The starting design is a 68-residue minibinder against malate dehydrogenase from Dikarya. Its opening strand pairs with a target strand through backbone hydrogen bonds, while its two helices rest against a largely hydrophobic surface alongside.

Target sequence: MVKATVIGAAGGIGQPLSLLLKQSSLVTDLALYDVVNAPGVAADLSHINTPSIVTGYLPADGGLGKALKGADIVVIPAGVPRKPGMTRDDLFNVST

Starting design: PIIINVEAQNLKETLEAGLKTLQVIAERLLKSEEERRKALKEIKRMREMAEKMLEEEEEEEEEEEENQ

Co-folded model of the target and the binder:
Amino acid sequence: MVKATVIGAAGGIGQPLSLLLKQSSLVTDLALYDVVNAPGVAADLSHINTPSIVTGYLPADGGLGKALKGADIVVIPAGVPRKPGMTRDDLFNVST
Amino acid sequence: PIIINVEAQNLKETLEAGLKTLQVIAERLLKSEEERRKALKEIKRMREMAEKMLEEEEEEEEEEEENQ
């Protein structure tokens, strides 16, 4: 049994990562955490006909701690924020 | 727990990070050789499917550019 937790699951990187994990047979419990919309992403992914259980968490009521409890692996997308007008070079300079 | 930080800016990099995550699960979190072998076979299938999706996306972009 493997629990995987995705932090930032509602982001542009987090959603496709979560989808791929839900489709695999390697993960039995998939916890999605974000400051917004993680339950919505989890609801969408729950329609995939795989036996893994997907659950969405928000910051309220210790949601981060609940998402991380029992996790065997934690995936953290460190993707760049989507801001109007920013280019790849601008984002690279900020992260350095 | 194992921590995987993902830096991706497009679909290809995102899929590669996801497949890497599954590889780490298979190699470090599965205890039996049978489970690991089945997992690596599944990852290979998913990698082939992801590569096919990326090839189709590239072909569509090329066709649009040529028609413009």
């Amino acid at each position: 049994m493997v629990k995987a937790t995705v932090i930032g699951a509602a982001g542009g990187i987090g959603q496709p990562l979560s989808l791929l994990l839900k489709q695999s047979s390697l993960v039995t419990d998939l916890a999605l955490y974000d400051v917004v919309n993680a339950p919505g992403v989890a609801a969408d992914l729950s329609h995939i006909n795989t036996p893994s259980i997907v659950t969405g968490y928000l910051p309220a009521d210790g949601g981060l701690g609940k998402a991380l409890k029992g996790a065997d692996i934690v995936v953290i997308p460190a993707g760049v924020p989507r801001k109007p007008g920013m280019t790849r070079d601008d984002l690279f300079n900020v992260s350095t | 727990p194992i921590i995987i930080n993902v830096e991706a800016q497009n679909l290809k990099e995102t899929l590669e990070a996801g497949l890497k995550t599954l590889q780490v699960i298979a190699e470090r979190l599965l205890k039996s050789e049978e489970e690991r072998r089945k997992a690596l076979k599944e990852i290979k299938r998913m990698r082939e499917m992801a590569e096919k999706m990326l090839e189709e996306e590239e072909e569509e972009e090329e066709e649009e550019e040529e028609n413009q």

All structures and binding outcomes here are computed from modelled interfaces, not measured. Each variant is compared with the baseline, the best design up to that point.

## Variant 1

Q: Is p.Asn5His predicted to gain or lose affinity for the target?

A: Neither; predicted affinity is conserved. Asparagine and histidine both only graze target Ile76, so this strand side chain seems to contribute little. The baseline stays.

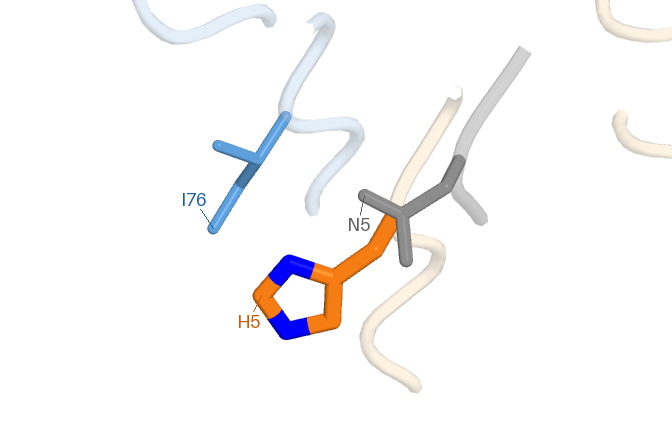
p.Asn5His beside target Ile76, with the old side chain gray, the new one orange and target residues blue. Throughout, dashed lines are the polar contacts of just the one model drawn; only those that persist from model to model count as bonds in the text.

## Variant 2

Q: Would p.Gln9Ser/p.Ala39Gly tighten or loosen the modelled grip?

A: Tighten it, and both substitutions enter the baseline. In the binder's loop, Gln9 has no steady contact, whereas Ser9 makes a backbone hydrogen bond with target Arg82. In the second helix, Gly39 gives up most of alanine's contact with target Leu26. The new bond may outweigh that loss, though neither substitution is tested alone.

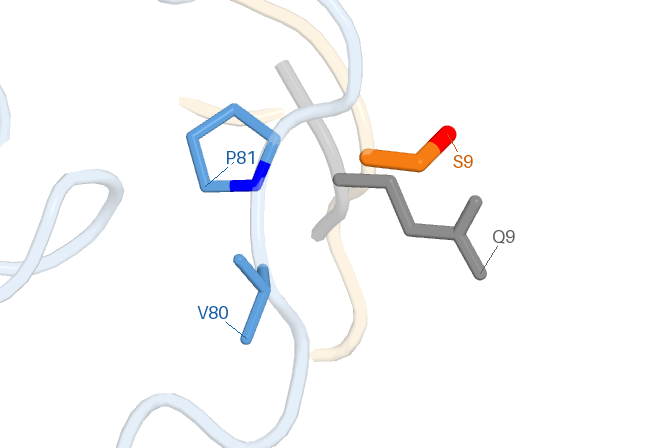
p.Gln9Ser near target Val80 and Pro81, with the old binder overlaid on the new pose.

## Variant 3

Q: What's the binding verdict on p.Ile2Phe/p.Ile3Val/p.Ala17Arg/p.Glu57Ala?

A: Unfavorable: weaker predicted binding, so the baseline stays. Phe2 keeps the strand's backbone bonds but loses isoleucine's packing against target Ile73, and Val3 shifts from target Val74 to Ile76. The helix substitutions remove only faint contacts. Poorer strand packing is a plausible cause.

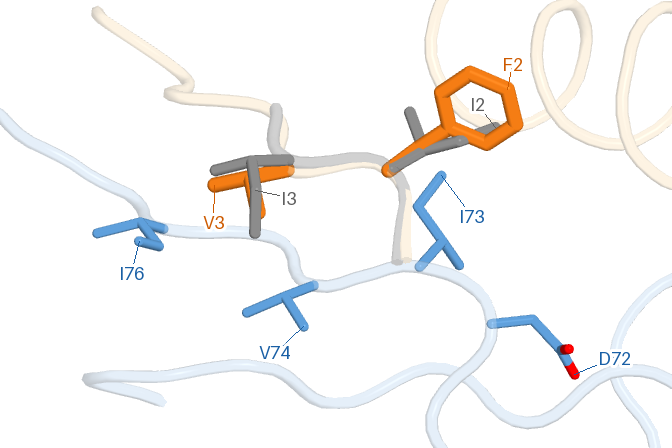
p.Ile2Phe/p.Ile3Val with target Asp72, Ile73, Val74 and Ile76.

## Variant 4

Q: Should I prioritize p.Ile43Val when choosing which binders to make?

A: Yes; predicted binding rises, and Val43 is carried forward. Valine touches target Leu26 more lightly than isoleucine does, while binder Glu42 regains contact with that leucine. A slightly smaller side chain may let the second helix settle better.

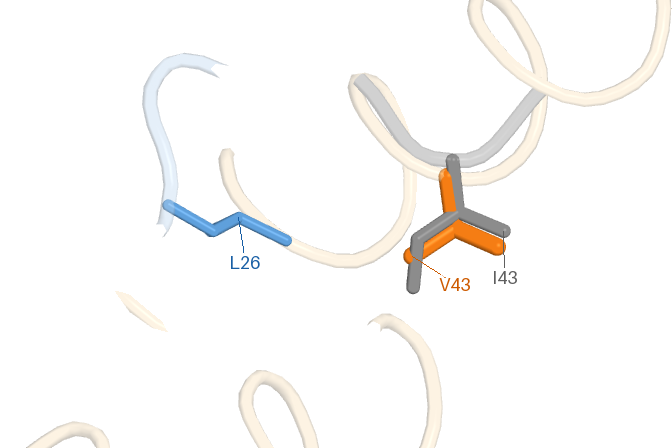
p.Ile43Val beside target Leu26.

## Variant 5

Q: Is the binder expected to bind better with p.Leu29Phe?

A: No, worse, and Leu29 stays. Both side chains lie against target Asp72 from the end of the first helix. Elsewhere, binder Leu11 loses target Pro16 while binder Ile3 gains target Ile76. The bulkier ring may nudge the helix, but the local contacts don't explain the drop.

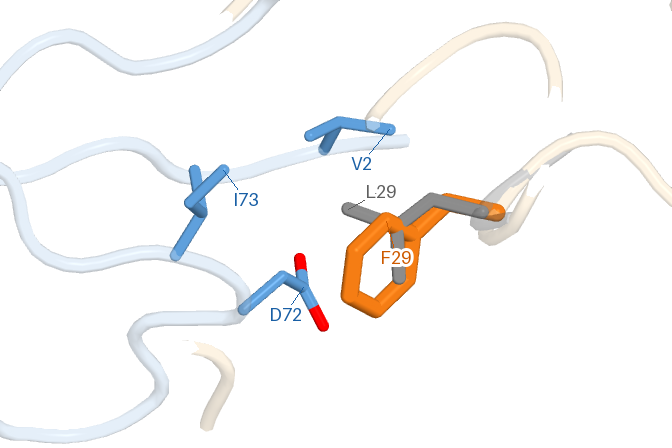
p.Leu29Phe with target Val2, Asp72 and Ile73.

## Variant 6

Q: Does p.Ile2Arg/p.Val6Leu/p.Glu7Asp/p.Glu35Met gain or lose affinity?

A: It loses a great deal of predicted affinity and is dropped. Arg2 forfeits the hydrophobic contact with target Ile73. Leu6 reaches target Val75 and Pro77 but loses the backbone bond to Gly79, which Asp7 also stops brushing. Position 35 stays clear of the target. The strand substitutions are the likelier causes, though none is isolated.

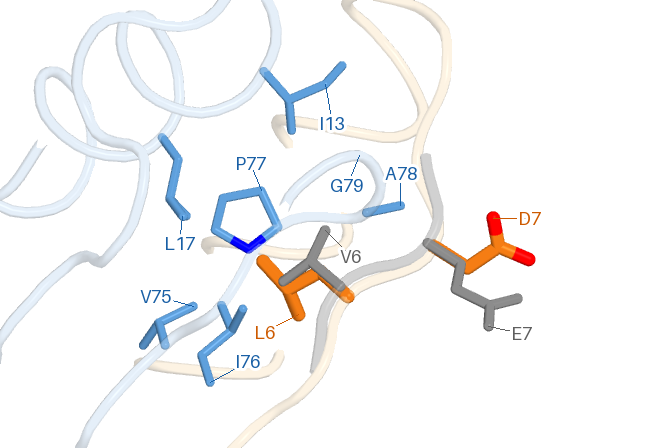
p.Val6Leu/p.Glu7Asp with target Ile13, Leu17 and Val75 through Gly79.

## Variant 7

Q: Would p.Leu22Phe tighten or loosen the grip?

A: Neither, the model suggests. In the first helix, Phe22 keeps leucine's contacts with target Leu21, Ser24 and Leu26 and adds Leu20. However, binder Leu11 and Leu19 lose packing, which may cancel the gains. Leu22 stays.

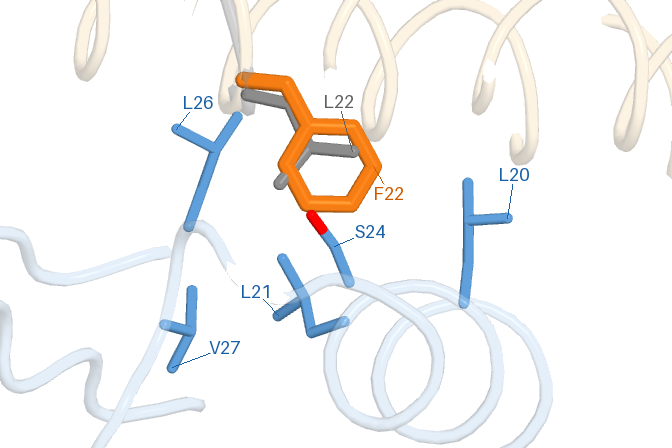
p.Leu22Phe among target Leu20, Leu21, Ser24, Leu26 and Val27.

## Variant 8

Q: What's the binding verdict on p.Val6Asn/p.Leu22Val/p.Val43Ala/p.Glu61Ile?

A: Very unfavorable: much weaker predicted binding, leaving the baseline unchanged. Asn6 puts a polar group into hydrophobic surroundings and loses the backbone bond to target Gly79. Val22 only skims the residues leucine covers, Ala43 leaves target Leu26, and position 61 makes no contact either way. Several losses probably add up.

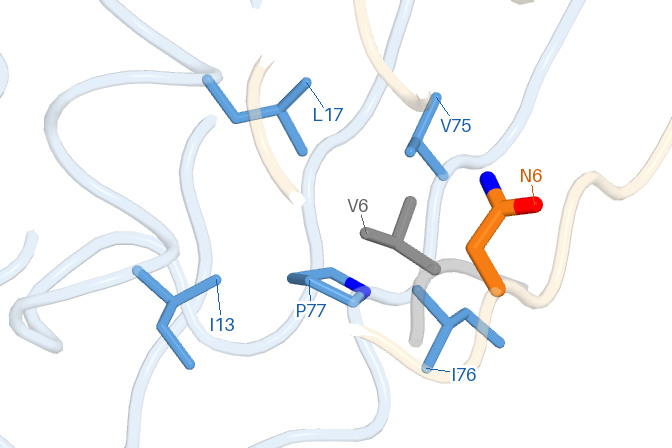
p.Val6Asn with target Ile13, Leu17, Val75, Ile76 and Pro77.

## Variant 9

Q: Should I prioritize p.Thr21Val/p.Glu48Val/p.Glu56Val/p.Asn67His?

A: Yes; predicted binding rises, and all four join the baseline. Only position 21, in the first helix, touches the target. Valine keeps threonine's contacts with target Leu21 and Val75, loses Ile73, and replaces a hydroxyl with a methyl, which plausibly suits this oily patch. Binder Glu42 also gains a hydrogen bond to target Ser24. The credit cannot be divided.

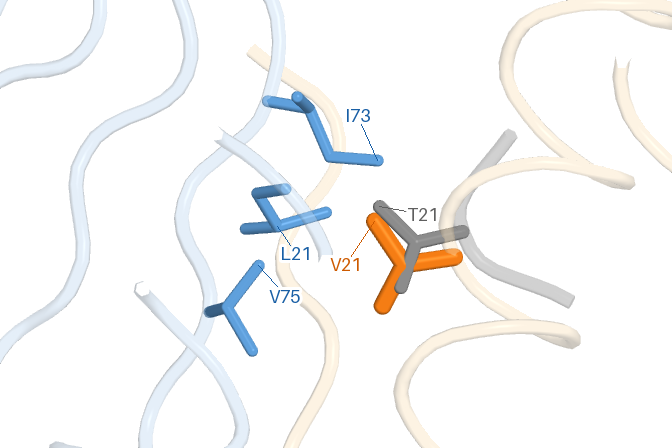
p.Thr21Val with target Leu21, Ile73 and Val75.

## Variant 10

Q: Does the binder bind better with p.Lys12Arg/p.Ala50Val/p.Met53Glu/p.Glu60Ala?

A: No, about the same by prediction, so none is kept. In the second helix, Val50 sits more firmly against target Leu20, and Ala60 removes a negative charge near target Asp90. But Glu53 abandons methionine's contacts with target Leu19 and Met86. Position 12 touches nothing steadily. Gains and losses may balance.

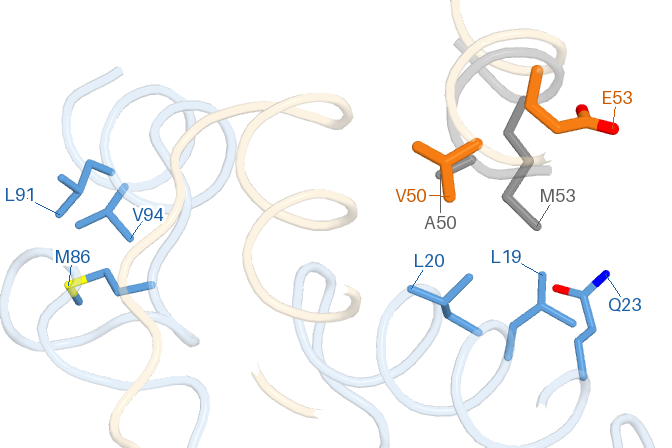
p.Ala50Val/p.Met53Glu with target Leu19, Leu20, Gln23, Met86, Leu91 and Val94.

## Variant 11

Q: Does p.Leu11Glu gain or lose affinity against the baseline?

A: It loses predicted affinity, and Leu11 stays. Early in the first helix, leucine nestles against target Pro16 and Met86; glutamate holds neither. Hydrogen bonds from binder Ser9 and Glu42 to target Arg82 and Ser24 also disappear. This nonpolar spot appears ill suited to a carboxylate.

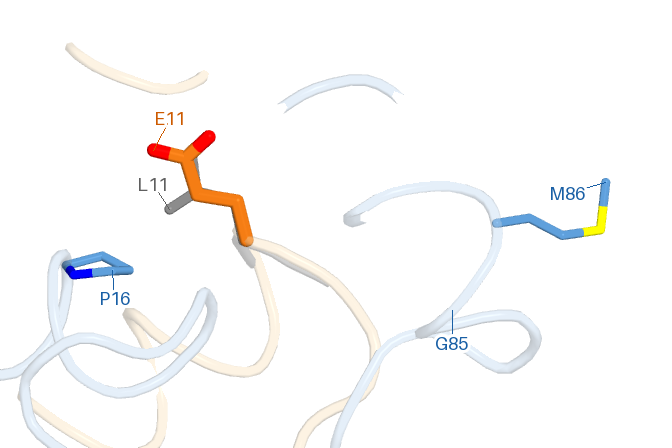
p.Leu11Glu near target Pro16, Gly85 and Met86.

## Variant 12

Q: Would p.Ile3Arg/p.Ala8Tyr/p.Leu29Phe/p.Ala50Ser tighten or loosen the modelled grip?

A: Loosen it greatly, so the baseline stays. Arg3 leans on target Ile76 and Phe29 adds target Ile73, but Tyr8 keeps little of alanine's contact with target Ile13, and Ser50 leaves target Leu20. The binder shifts, losing packing at its N-terminus and the bond to target Arg82. Added bulk may displace it; p.Leu29Phe is already unfavorable alone.

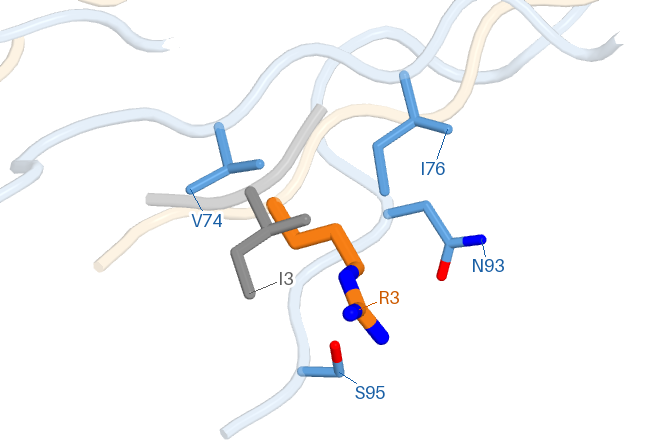
p.Ile3Arg with target Val74, Ile76, Asn93 and Ser95, the old binder overlaid on the new pose.

## Variant 13

Q: What's the binding verdict on p.Ile3Met?

A: Indifferent: no real predicted change. Isoleucine brushes target Val74 and Ile76, whereas methionine rests more fully against Val74. Either hydrophobic side chain seems adequate at this strand position, and Ile3 stays.

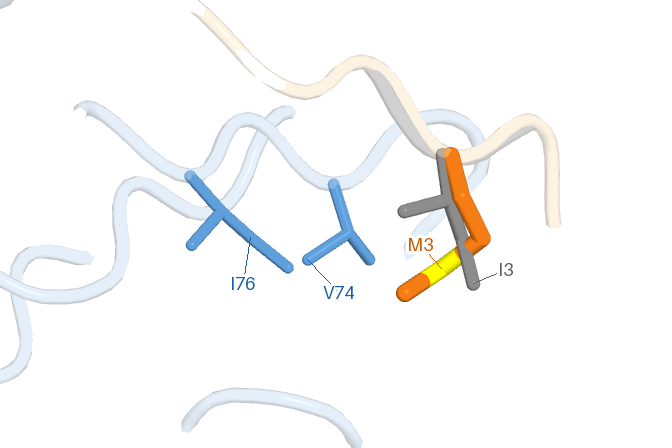
p.Ile3Met beside target Val74 and Ile76.

## Variant 14

Q: Should I prioritize p.Val24Thr/p.Glu27Leu/p.Glu57Val/p.Glu66His?

A: Yes; predicted binding rises, and all four are carried forward. Thr24 grazes target Ile73 as valine does, and positions 27 and 66 make no steady contact. In the second helix, Val57 trades glutamate's light touches on target Pro84 and Gly85 for one on Asp90, still brushing Met86. Less negative charge near that aspartate might help, but the contacts offer no clear explanation.

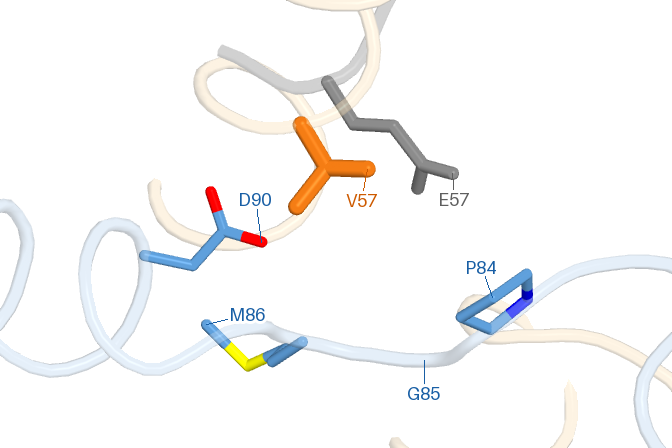
p.Glu57Val near target Pro84, Gly85, Met86 and Asp90.

## Variant 15

Q: Does the binder bind better with p.Ile2Val/p.Ala8Leu/p.Val21Ile/p.Ala50Val?

A: No, far worse by prediction, and the baseline stays. Val2 preserves isoleucine's contacts, and Val50 firms up against target Leu20. Leu8 still meets target Ile13 but loses the backbone bond to Ala78, while Ile21 loses target Leu21. Crowding at binder positions 8 and 21 is a reasonable, unproven explanation.

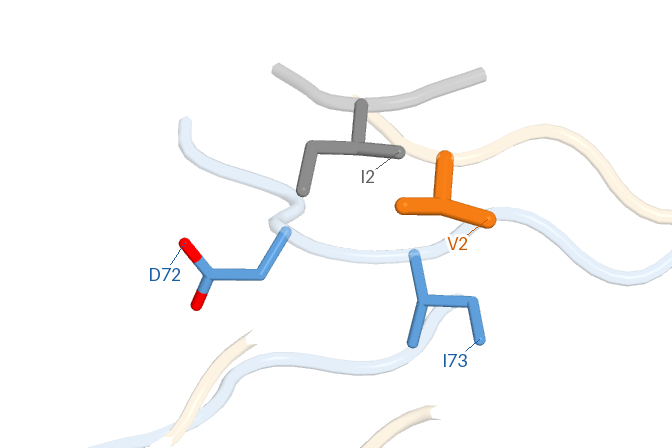
p.Ile2Val beside target Asp72 and Ile73.

## Variant 16

Q: Does p.Asn5Ser gain or lose affinity?

A: Neither; predicted affinity is conserved, and Asn5 stays. Serine, like asparagine and histidine, makes only glancing contact with target Ile76, again suggesting a tolerant position.

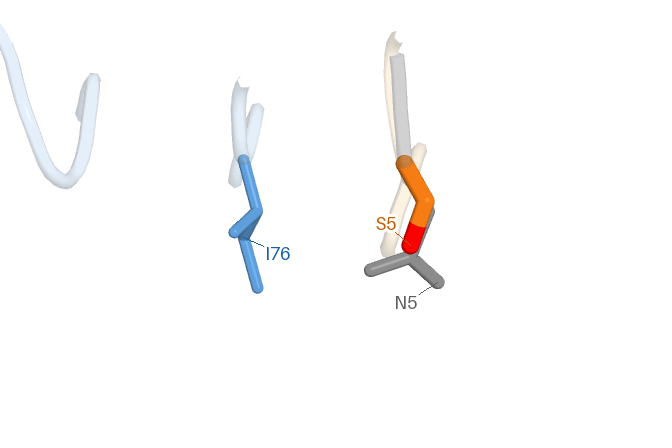
p.Asn5Ser beside target Ile76.

## Variant 17

Q: Would p.Val6Ala/p.Leu30Phe tighten or loosen the modelled grip?

A: Neither, likely, so neither is kept. Ala6 retains the backbone bonds to target Ile76 and Ala78 but loses valine's contact with Pro77. In the loop between the helices, Phe30 covers target Leu26, which leucine only skims. The changes may offset each other.

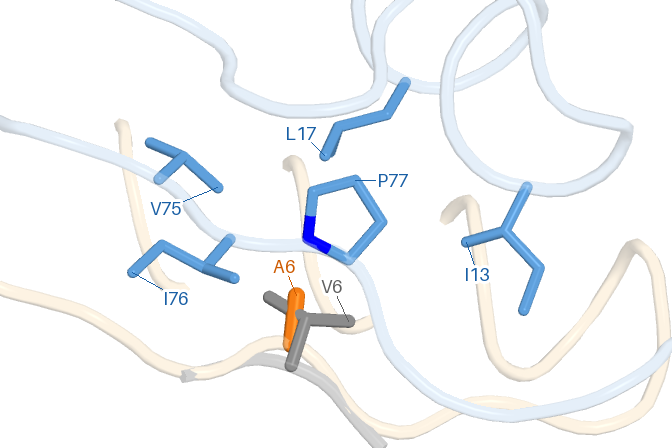
p.Val6Ala with target Ile13, Leu17, Val75, Ile76 and Pro77.

## What the target wants

The best design overall is variant 14, which includes the substitutions of variants 2, 4 and 9. Its modelled interface is confident, and its predicted binding is far better than the starting design's.

Final design: PIIINVEASNLKETLEAGLKVLQTIALRLLKSEEERRKGLKEVKRMRVMAEKMLEVVEEEEEEEEHHQ

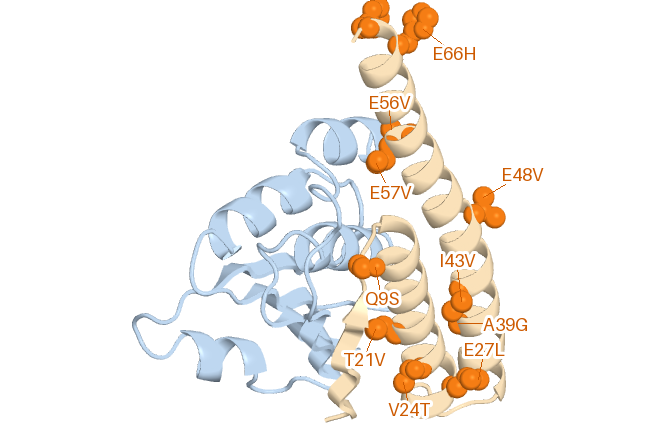
The whole final complex, with the target pale blue, the binder pale orange and side chains that differ from the start as orange spheres.

The predictions favor a paired strand, with the backbones of binder Ile2, Ile4, Val6 and Ala8 bonding to target Asp72, Val74, Ile76 and Ala78, followed by binder Ser9 bonding to target Arg82. They favor aliphatic side chains at binder positions 2 and 4 against target Ile73, and small nonpolar ones at 6 and 8. Position 5 is permissive, and position 3 accepts isoleucine or methionine.

In the binder's helices, they favor hydrophobic cover: Leu11 against target Pro16 and Met86, Val21 against target Leu21 and Val75, and leucine or phenylalanine at 22 against target Leu21 and Leu26. Binder Met46 and Met53 extend that cover, while Glu42 hydrogen-bonds to target Ser24 and Ser25.

The clearest single lessons are that the predictions prefer valine to isoleucine at binder position 43 and disfavor glutamate at 11 and phenylalanine at 29. Phenylalanine or arginine at 2, leucine or asparagine at 6, bulk at 8 and valine at 22 also look best avoided, although that evidence comes only from combined substitutions.